User: A lone tryptophan sits on a strand in the binding site of my target, a reductase C-terminal domain-containing protein from Streptomycetaceae.

The target sequence: MALLPADGFVAQFMTQDGGRYTEPLICWREDDTCVYGMVLHKGSLRRAEALNGFLNYRTAEEQAERRLHAVG

The starting nanobody: QVQLQESGGGLVQPGGSLRLSCAASGSTSGIRITGWYRQDPGKGRELVALIFSSGGLLYAGSVKGRFTISRDNAKNTVYLEMSSLKPEDTAVYYCNAAKRVGSTGNEHFWGQGTQVTVSS

The two are predicted to dock like this:
Amino acid sequence: MALLPADGFVAQFMTQDGGRYTEPLICWREDDTCVYGMVLHKGSLRRAEALNGFLNYRTAEEQAERRLHAVG
Amino acid sequence: QVQLQESGGGLVQPGGSLRLSCAASGSTSGIRITGWYRQDPGKGRELVALIFSSGGLLYAGSVKGRFTISRDNAKNTVYLEMSSLKPEDTAVYYCNAAKRVGSTGNEHFWGQGTQVTVSS
């Protein structure tokens, strides 16, 4: 098991009402040949893919574009 | 400075296969992650697959079992083998490389994109 830098990546989630939000990845975790994105959830480091509402990973570039549009 | 050149896109029927290539050139030392994203209407660019410098792999759930990412270090090229293609896989596919900057940062480089169209 190895932890790898994840700067510039976010995990995207959907709320029950269809809204979307992101959480920054703290790191990637590598178990054998499989890699998982890790986020901070309620004070603990958790696999983003195991959390309710997980959609996909994105780059921070996409997050910046969404932030500009969300203000409107 | 990293330059990425995608190739291999095209028109294919449902159930077909394609192989995308992403050739990297320039200052490629320090690339930690190379991967594929696709632009799906209404969702922006979404991750498809990543290959880490360690050899570690990550796939989006929607492509697991159908797509395979691999790397040829001698050619500085990353491949995406796509099989069992579906109309919903239609998108512009972009290659991205994340290169180490300083102790904790990454700089992202993008290719120009290659169109994949899955249609009868």

How do they meet?

Advisor: That tryptophan, target W28, lies against binder I33 in CDR1 and L50, F52 and L58 in CDR2, while CDR3 and the framework touch surrounding residues. Numbering is sequential along each chain, with no antibody scheme. All structures and binding effects here are computed predictions, not measurements.

User: What do L50->W and L57->N do together in CDR2?

Advisor: This mutant scores far below the start, which remains the working design. Binder L50 rests on target W28, and the binder's L57 backbone pairs with target T33 and V35. The mutant has no reliable placement, so crowding by the new tryptophan is only a guess.

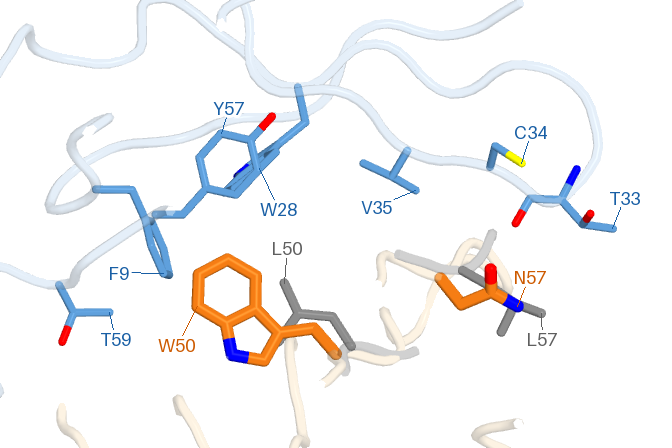
L50->W and L57->N near target W28, T33 and V35, with old side chains gray, new ones orange and target residues blue. Dashes in these pictures mark polar contacts in a single prediction; the text goes by what most predictions agree on, which may be fewer bonds.

User: What about F52->Y with G55->S, in the same loop?

Advisor: The pair scores below the working design. Binder F52 contacts target L4, W28 and V35, while binder G55 grazes target E30. A hydroxyl may suit that greasy patch poorly, but the new pose is uncertain and neither substitution is isolated.

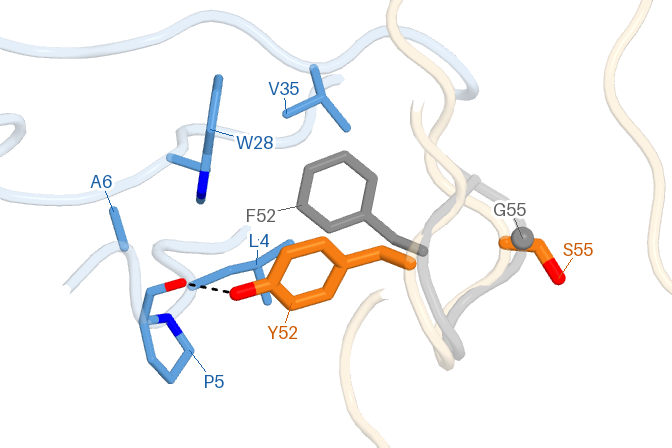
F52->Y and G55->S near target L4, W28 and V35.

User: And I33->G in CDR1?

Advisor: It scores about level, and I33 stays. Isoleucine touches target F9 and W28, whereas glycine makes no lasting contact, so that packing seems dispensable in this pose.

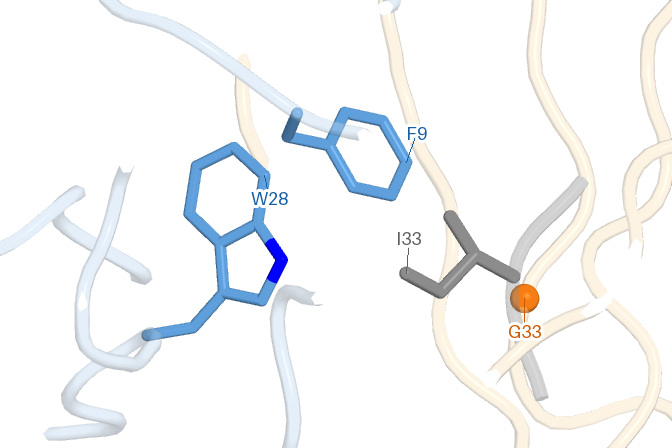
I33->G beside target F9 and W28.

User: How does L58->V in CDR2 fare?

Advisor: The score is essentially unchanged, so L58 remains. The shorter valine keeps target V35 and Y57 but loses W28. Some CDR2 backbone hydrogen bonds disappear, perhaps offset by binder L50 reaching target F9 and binder H108 bonding to target D7.

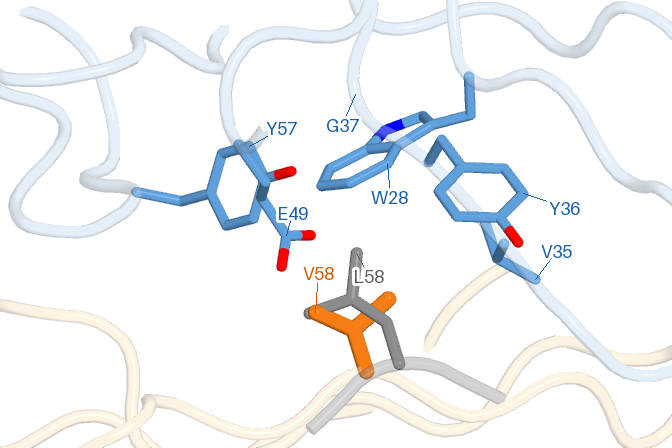
L58->V among target W28, V35 and Y57.

User: Suppose CDR2 takes G56->Y and L58->F.

Advisor: That scores far below the working design. Binder G56 normally hydrogen-bonds through its backbone to target E30, and binder L58 nestles among target W28, V35 and Y57. The rings may be too bulky, though no dependable pose shows it.

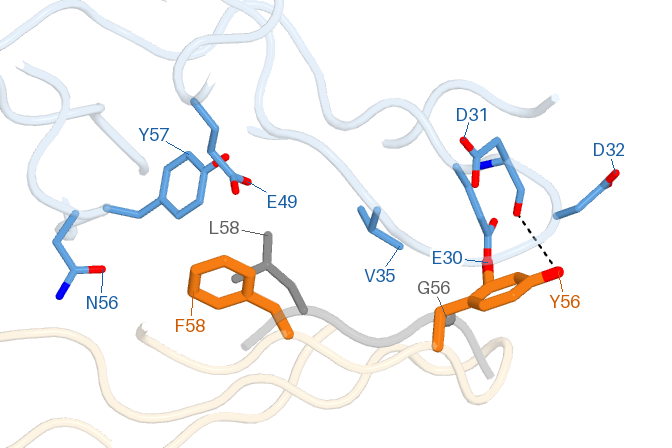
G56->Y and L58->F near target E30, V35 and Y57.

User: What does F52->I do?

Advisor: It scores above the start and becomes the working design. Isoleucine keeps target L4 and V35 and trades W28 for E30. The binder shifts, bringing its R32 and I33 onto target L4 and moving its Y37 from target T59 to F9. A smaller, branched side chain probably permits a better seating.

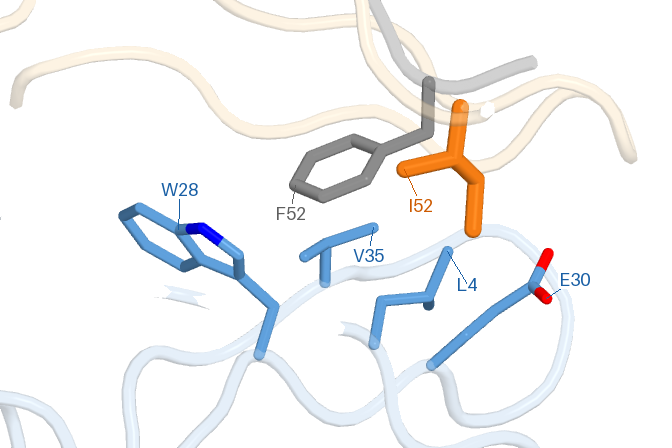
F52->I among target L4, W28, E30 and V35.

User: What of G56->L with N106->Y in CDR3?

Advisor: Together they score far below the new working design. Tyrosine touches target P5, as asparagine does. Leucine presses on target E30 and T33, the pose moves, and binder L57 loses its backbone bond to target T33. This mutant alone cannot assign the blame.

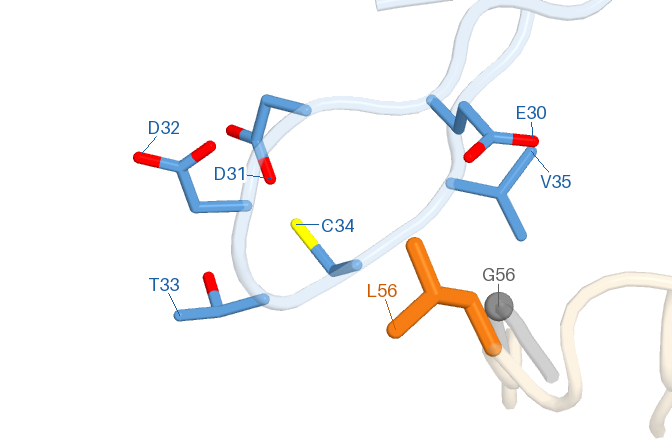
G56->L near target E30 and T33.

User: And G56->L by itself?

Advisor: It also scores far below, so leucine suffices for a large loss. It touches target E30, T33 and C34 in place of glycine's hydrogen bond, but binder L57 comes unpaired from target T33 and V35. The side chain appears to wedge the backbones apart.

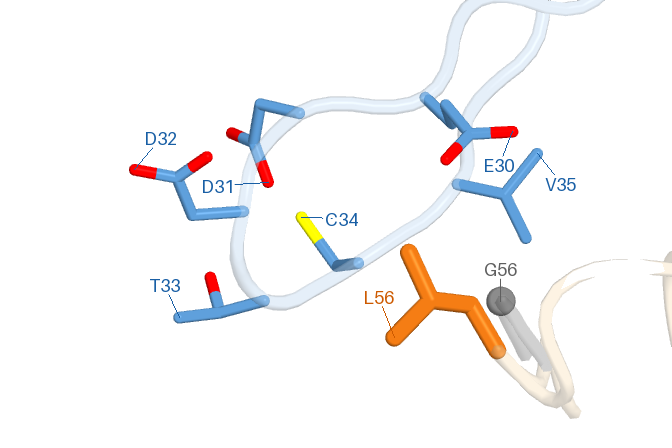
G56->L beside target E30, T33, C34 and V35.

User: How about L58->E with N106->M?

Advisor: This mutant scores far below the working design and cannot be placed reliably. Binder N106 ordinarily touches target P5, and binder L58 covers target W28, V35 and Y57. Burying a charge there would be costly, although methionine may contribute.

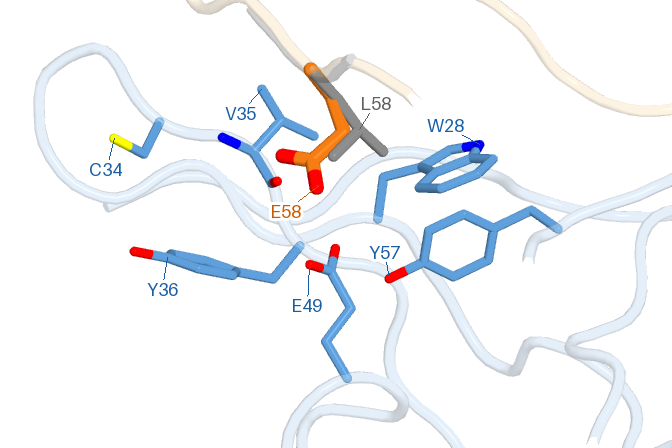
L58->E laid onto the earlier pose, near target W28, V35 and Y57.

User: What does L58->V do with I52 present?

Advisor: Now it scores far below the working design. Valine still reaches target W28, V35 and Y57, but binder R32 and I33 leave target L4, and binder R45 loses its backbone pairing with target T59. The shifted pose seems to depend on leucine's length more than the original does.

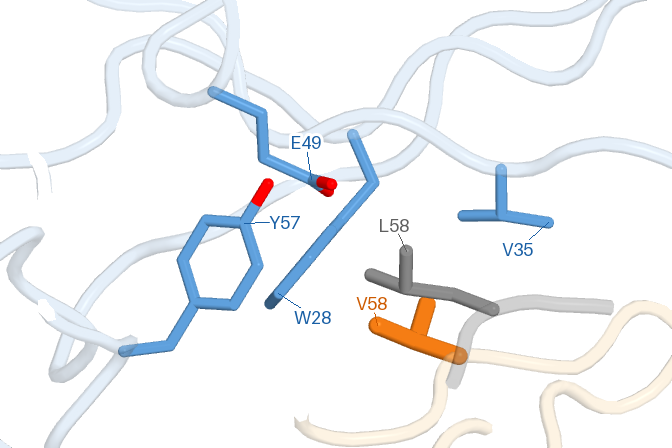
L58->V beside target W28, V35 and Y57.

User: What happens with R32->E in CDR1?

Advisor: The charge reversal scores above the working design and is carried forward. Either side chain leans on target L4, but binder R100 now meets target P5, and the binder's N106 backbone bonds to target D7. Glutamate forms no salt bridge with the target, so it may help indirectly by settling CDR3.

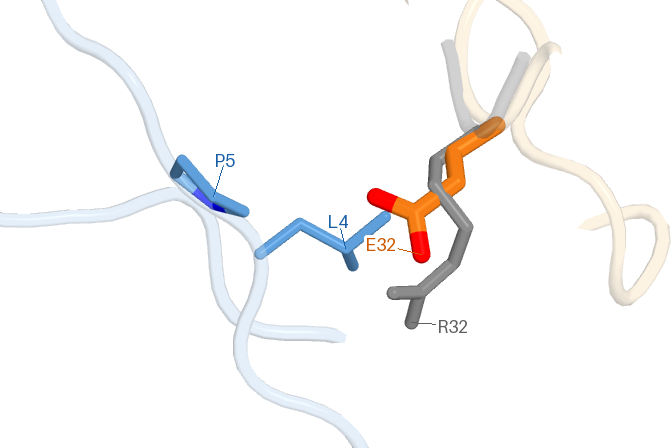
R32->E near target L4 and P5.

User: And the reversal I52->F?

Advisor: Phenylalanine scores far below isoleucine, which stays. The ring regains target W28, but the pose shifts, pulling binder E32 and I33 off target L4 and binder Y37 off target F9. This supports the idea that position 52 sets how the nanobody sits.

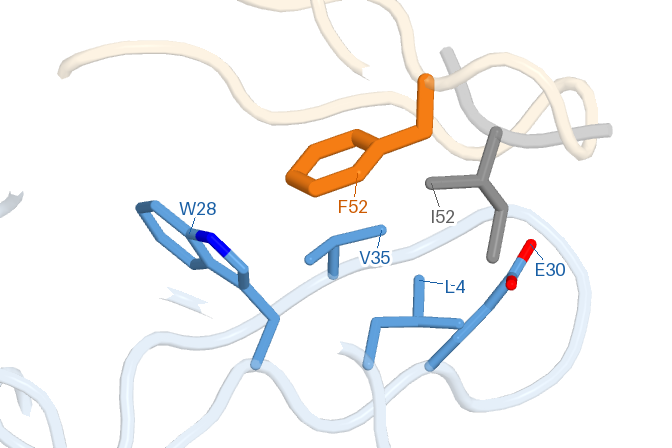
I52->F among target L4, W28, E30 and V35.

User: What about G105->T and H108->N in CDR3?

Advisor: They score above the working design, and both join it. Threonine, like glycine, only brushes target P5 and D7. Asparagine preserves histidine's hydrogen bond to the target D7 backbone and its contact with target F9. The gains lie elsewhere: binder I33 meets target W28, binder W110 meets target F9, and binder N106 bonds to the target D7 backbone.

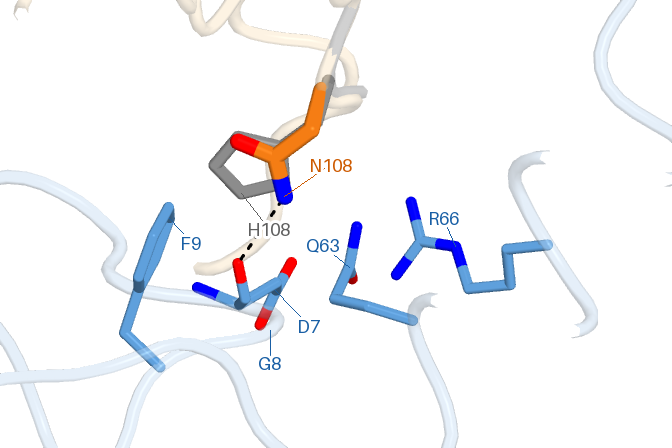
H108->N near target D7 and F9, with the old binder laid onto the new pose.

User: How does G56->L fare in this background?

Advisor: It scores far below the working design again. Glycine hardly contacts the target here, while leucine meets target E30, T33 and C34. Once more, the added packing comes with the loss of binder L57's backbone pairing.

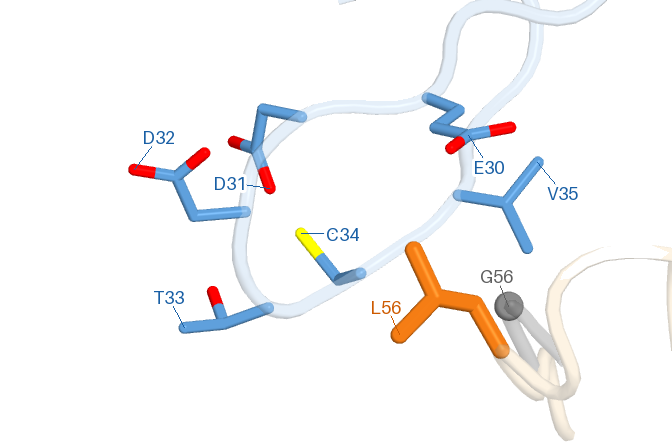
G56->L near target E30, T33, C34 and V35.

User: And L57->P in CDR2 with N96->L in CDR3?

Advisor: The result is a score far below the working design, with no trustworthy pose. Proline lacks the amide hydrogen that pairing with target T33 and V35 probably needs. Binder N96 only skims target F9, but its replacement could also matter.

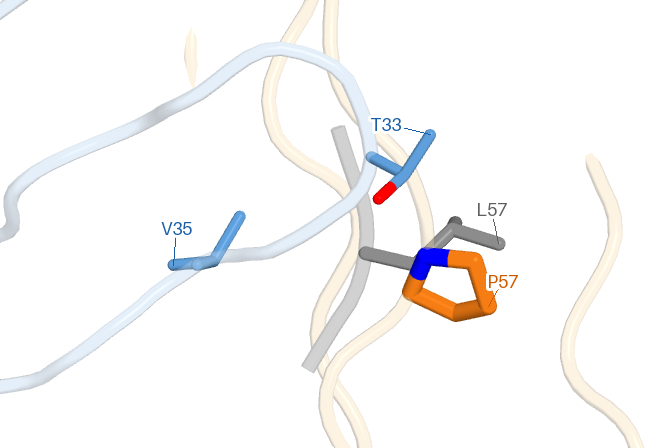
L57->P beside target T33 and V35.

User: What does I33->L change?

Advisor: It scores on a par with the working design and is not kept. Leucine holds target W28 but lets go of L4, while CDR3 rearranges its hydrogen bonds to the target backbone, possibly compensating.

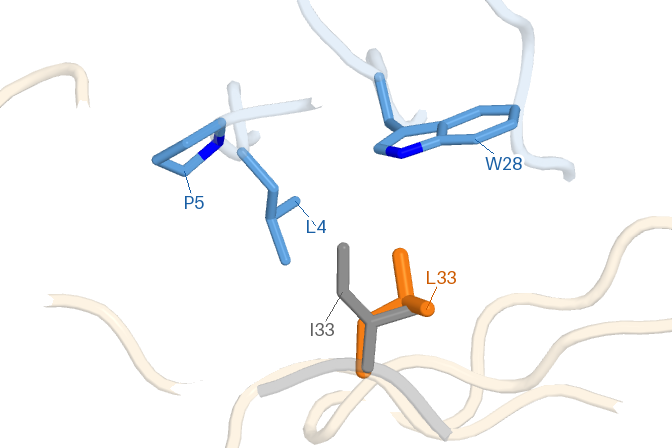
I33->L near target L4, P5 and W28.

User: And I33->L combined with N106->R?

Advisor: That combination scores below the working design. Leucine now touches only target L4. Arginine stays on target P5 but loses asparagine's hydrogen bonds to P5 and D7, and binder N108 loses its bond too. Since I33->L alone is about neutral, arginine is the likelier cause.

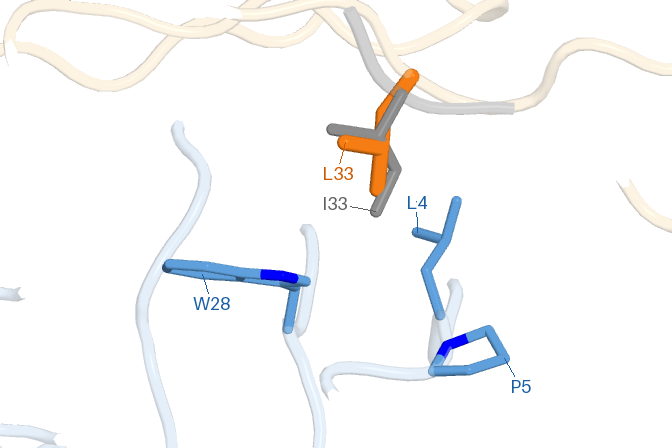
I33->L beside target L4 and W28.

User: What about T105->G?

Advisor: It scores about level, so T105 stays. Both residues merely graze target P5 and D7. This suggests that H108->N supplies most of the earlier pair's gain, perhaps because a smaller side chain lets its neighbors approach.

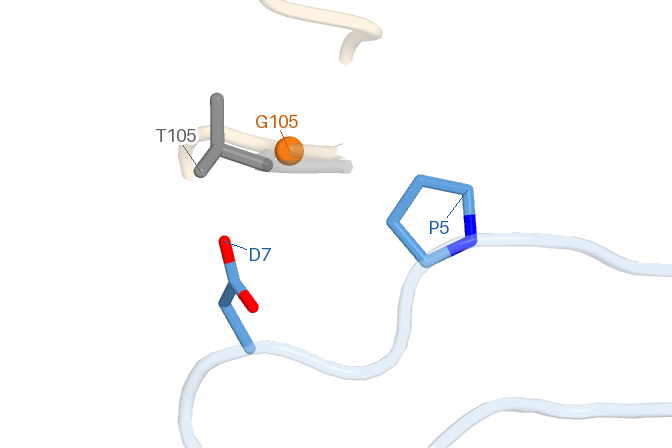
T105->G near target P5 and D7.

User: Which design is best overall, and what does this target want?

Advisor: The best carries R32->E, F52->I, G105->T and H108->N. It scores far above the start, and its interface is predicted with confidence.

Its sequence: QVQLQESGGGLVQPGGSLRLSCAASGSTSGIEITGWYRQDPGKGRELVALIISSGGLLYAGSVKGRFTISRDNAKNTVYLEMSSLKPEDTAVYYCNAAKRVGSTTNENFWGQGTQVTVSS

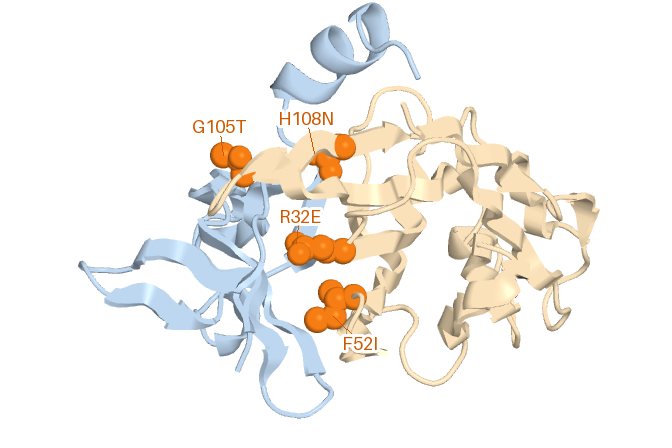
The final complex, with the target pale blue, the binder pale orange and side chains that differ from the start as orange spheres.

The predictions favor aliphatic side chains over the target's hydrophobic patch of L4, W28, V35 and Y57: isoleucine at binder position 52 and leucine at 58, supported by L50. Binder position 33 is more forgiving. They also favor glycine at 56, which appears to let the binder's L57 backbone pair with target T33 and V35.

Along the target's P5 to D7 loop, they favor compact hydrogen-bonding residues, the asparagines at binder 106 and 108. Glutamate is preferred to arginine at binder 32, while 105 accepts glycine or threonine. The framework completes the modelled interface, with binder Y37 and W110 on target F9, and binder R45 and L47 pairing with the target backbone at T59 and Y57.

The predictions argue against an aromatic ring at binder 52, bulk at 56, and a shorter side chain at 58 once I52 is present. Paired substitutions also cast doubt on a charge or ring at 58, tryptophan at 50, proline or asparagine at 57, and arginine at 106. Above all, they disfavor extra side-chain contact gained at the expense of CDR2's backbone pairing.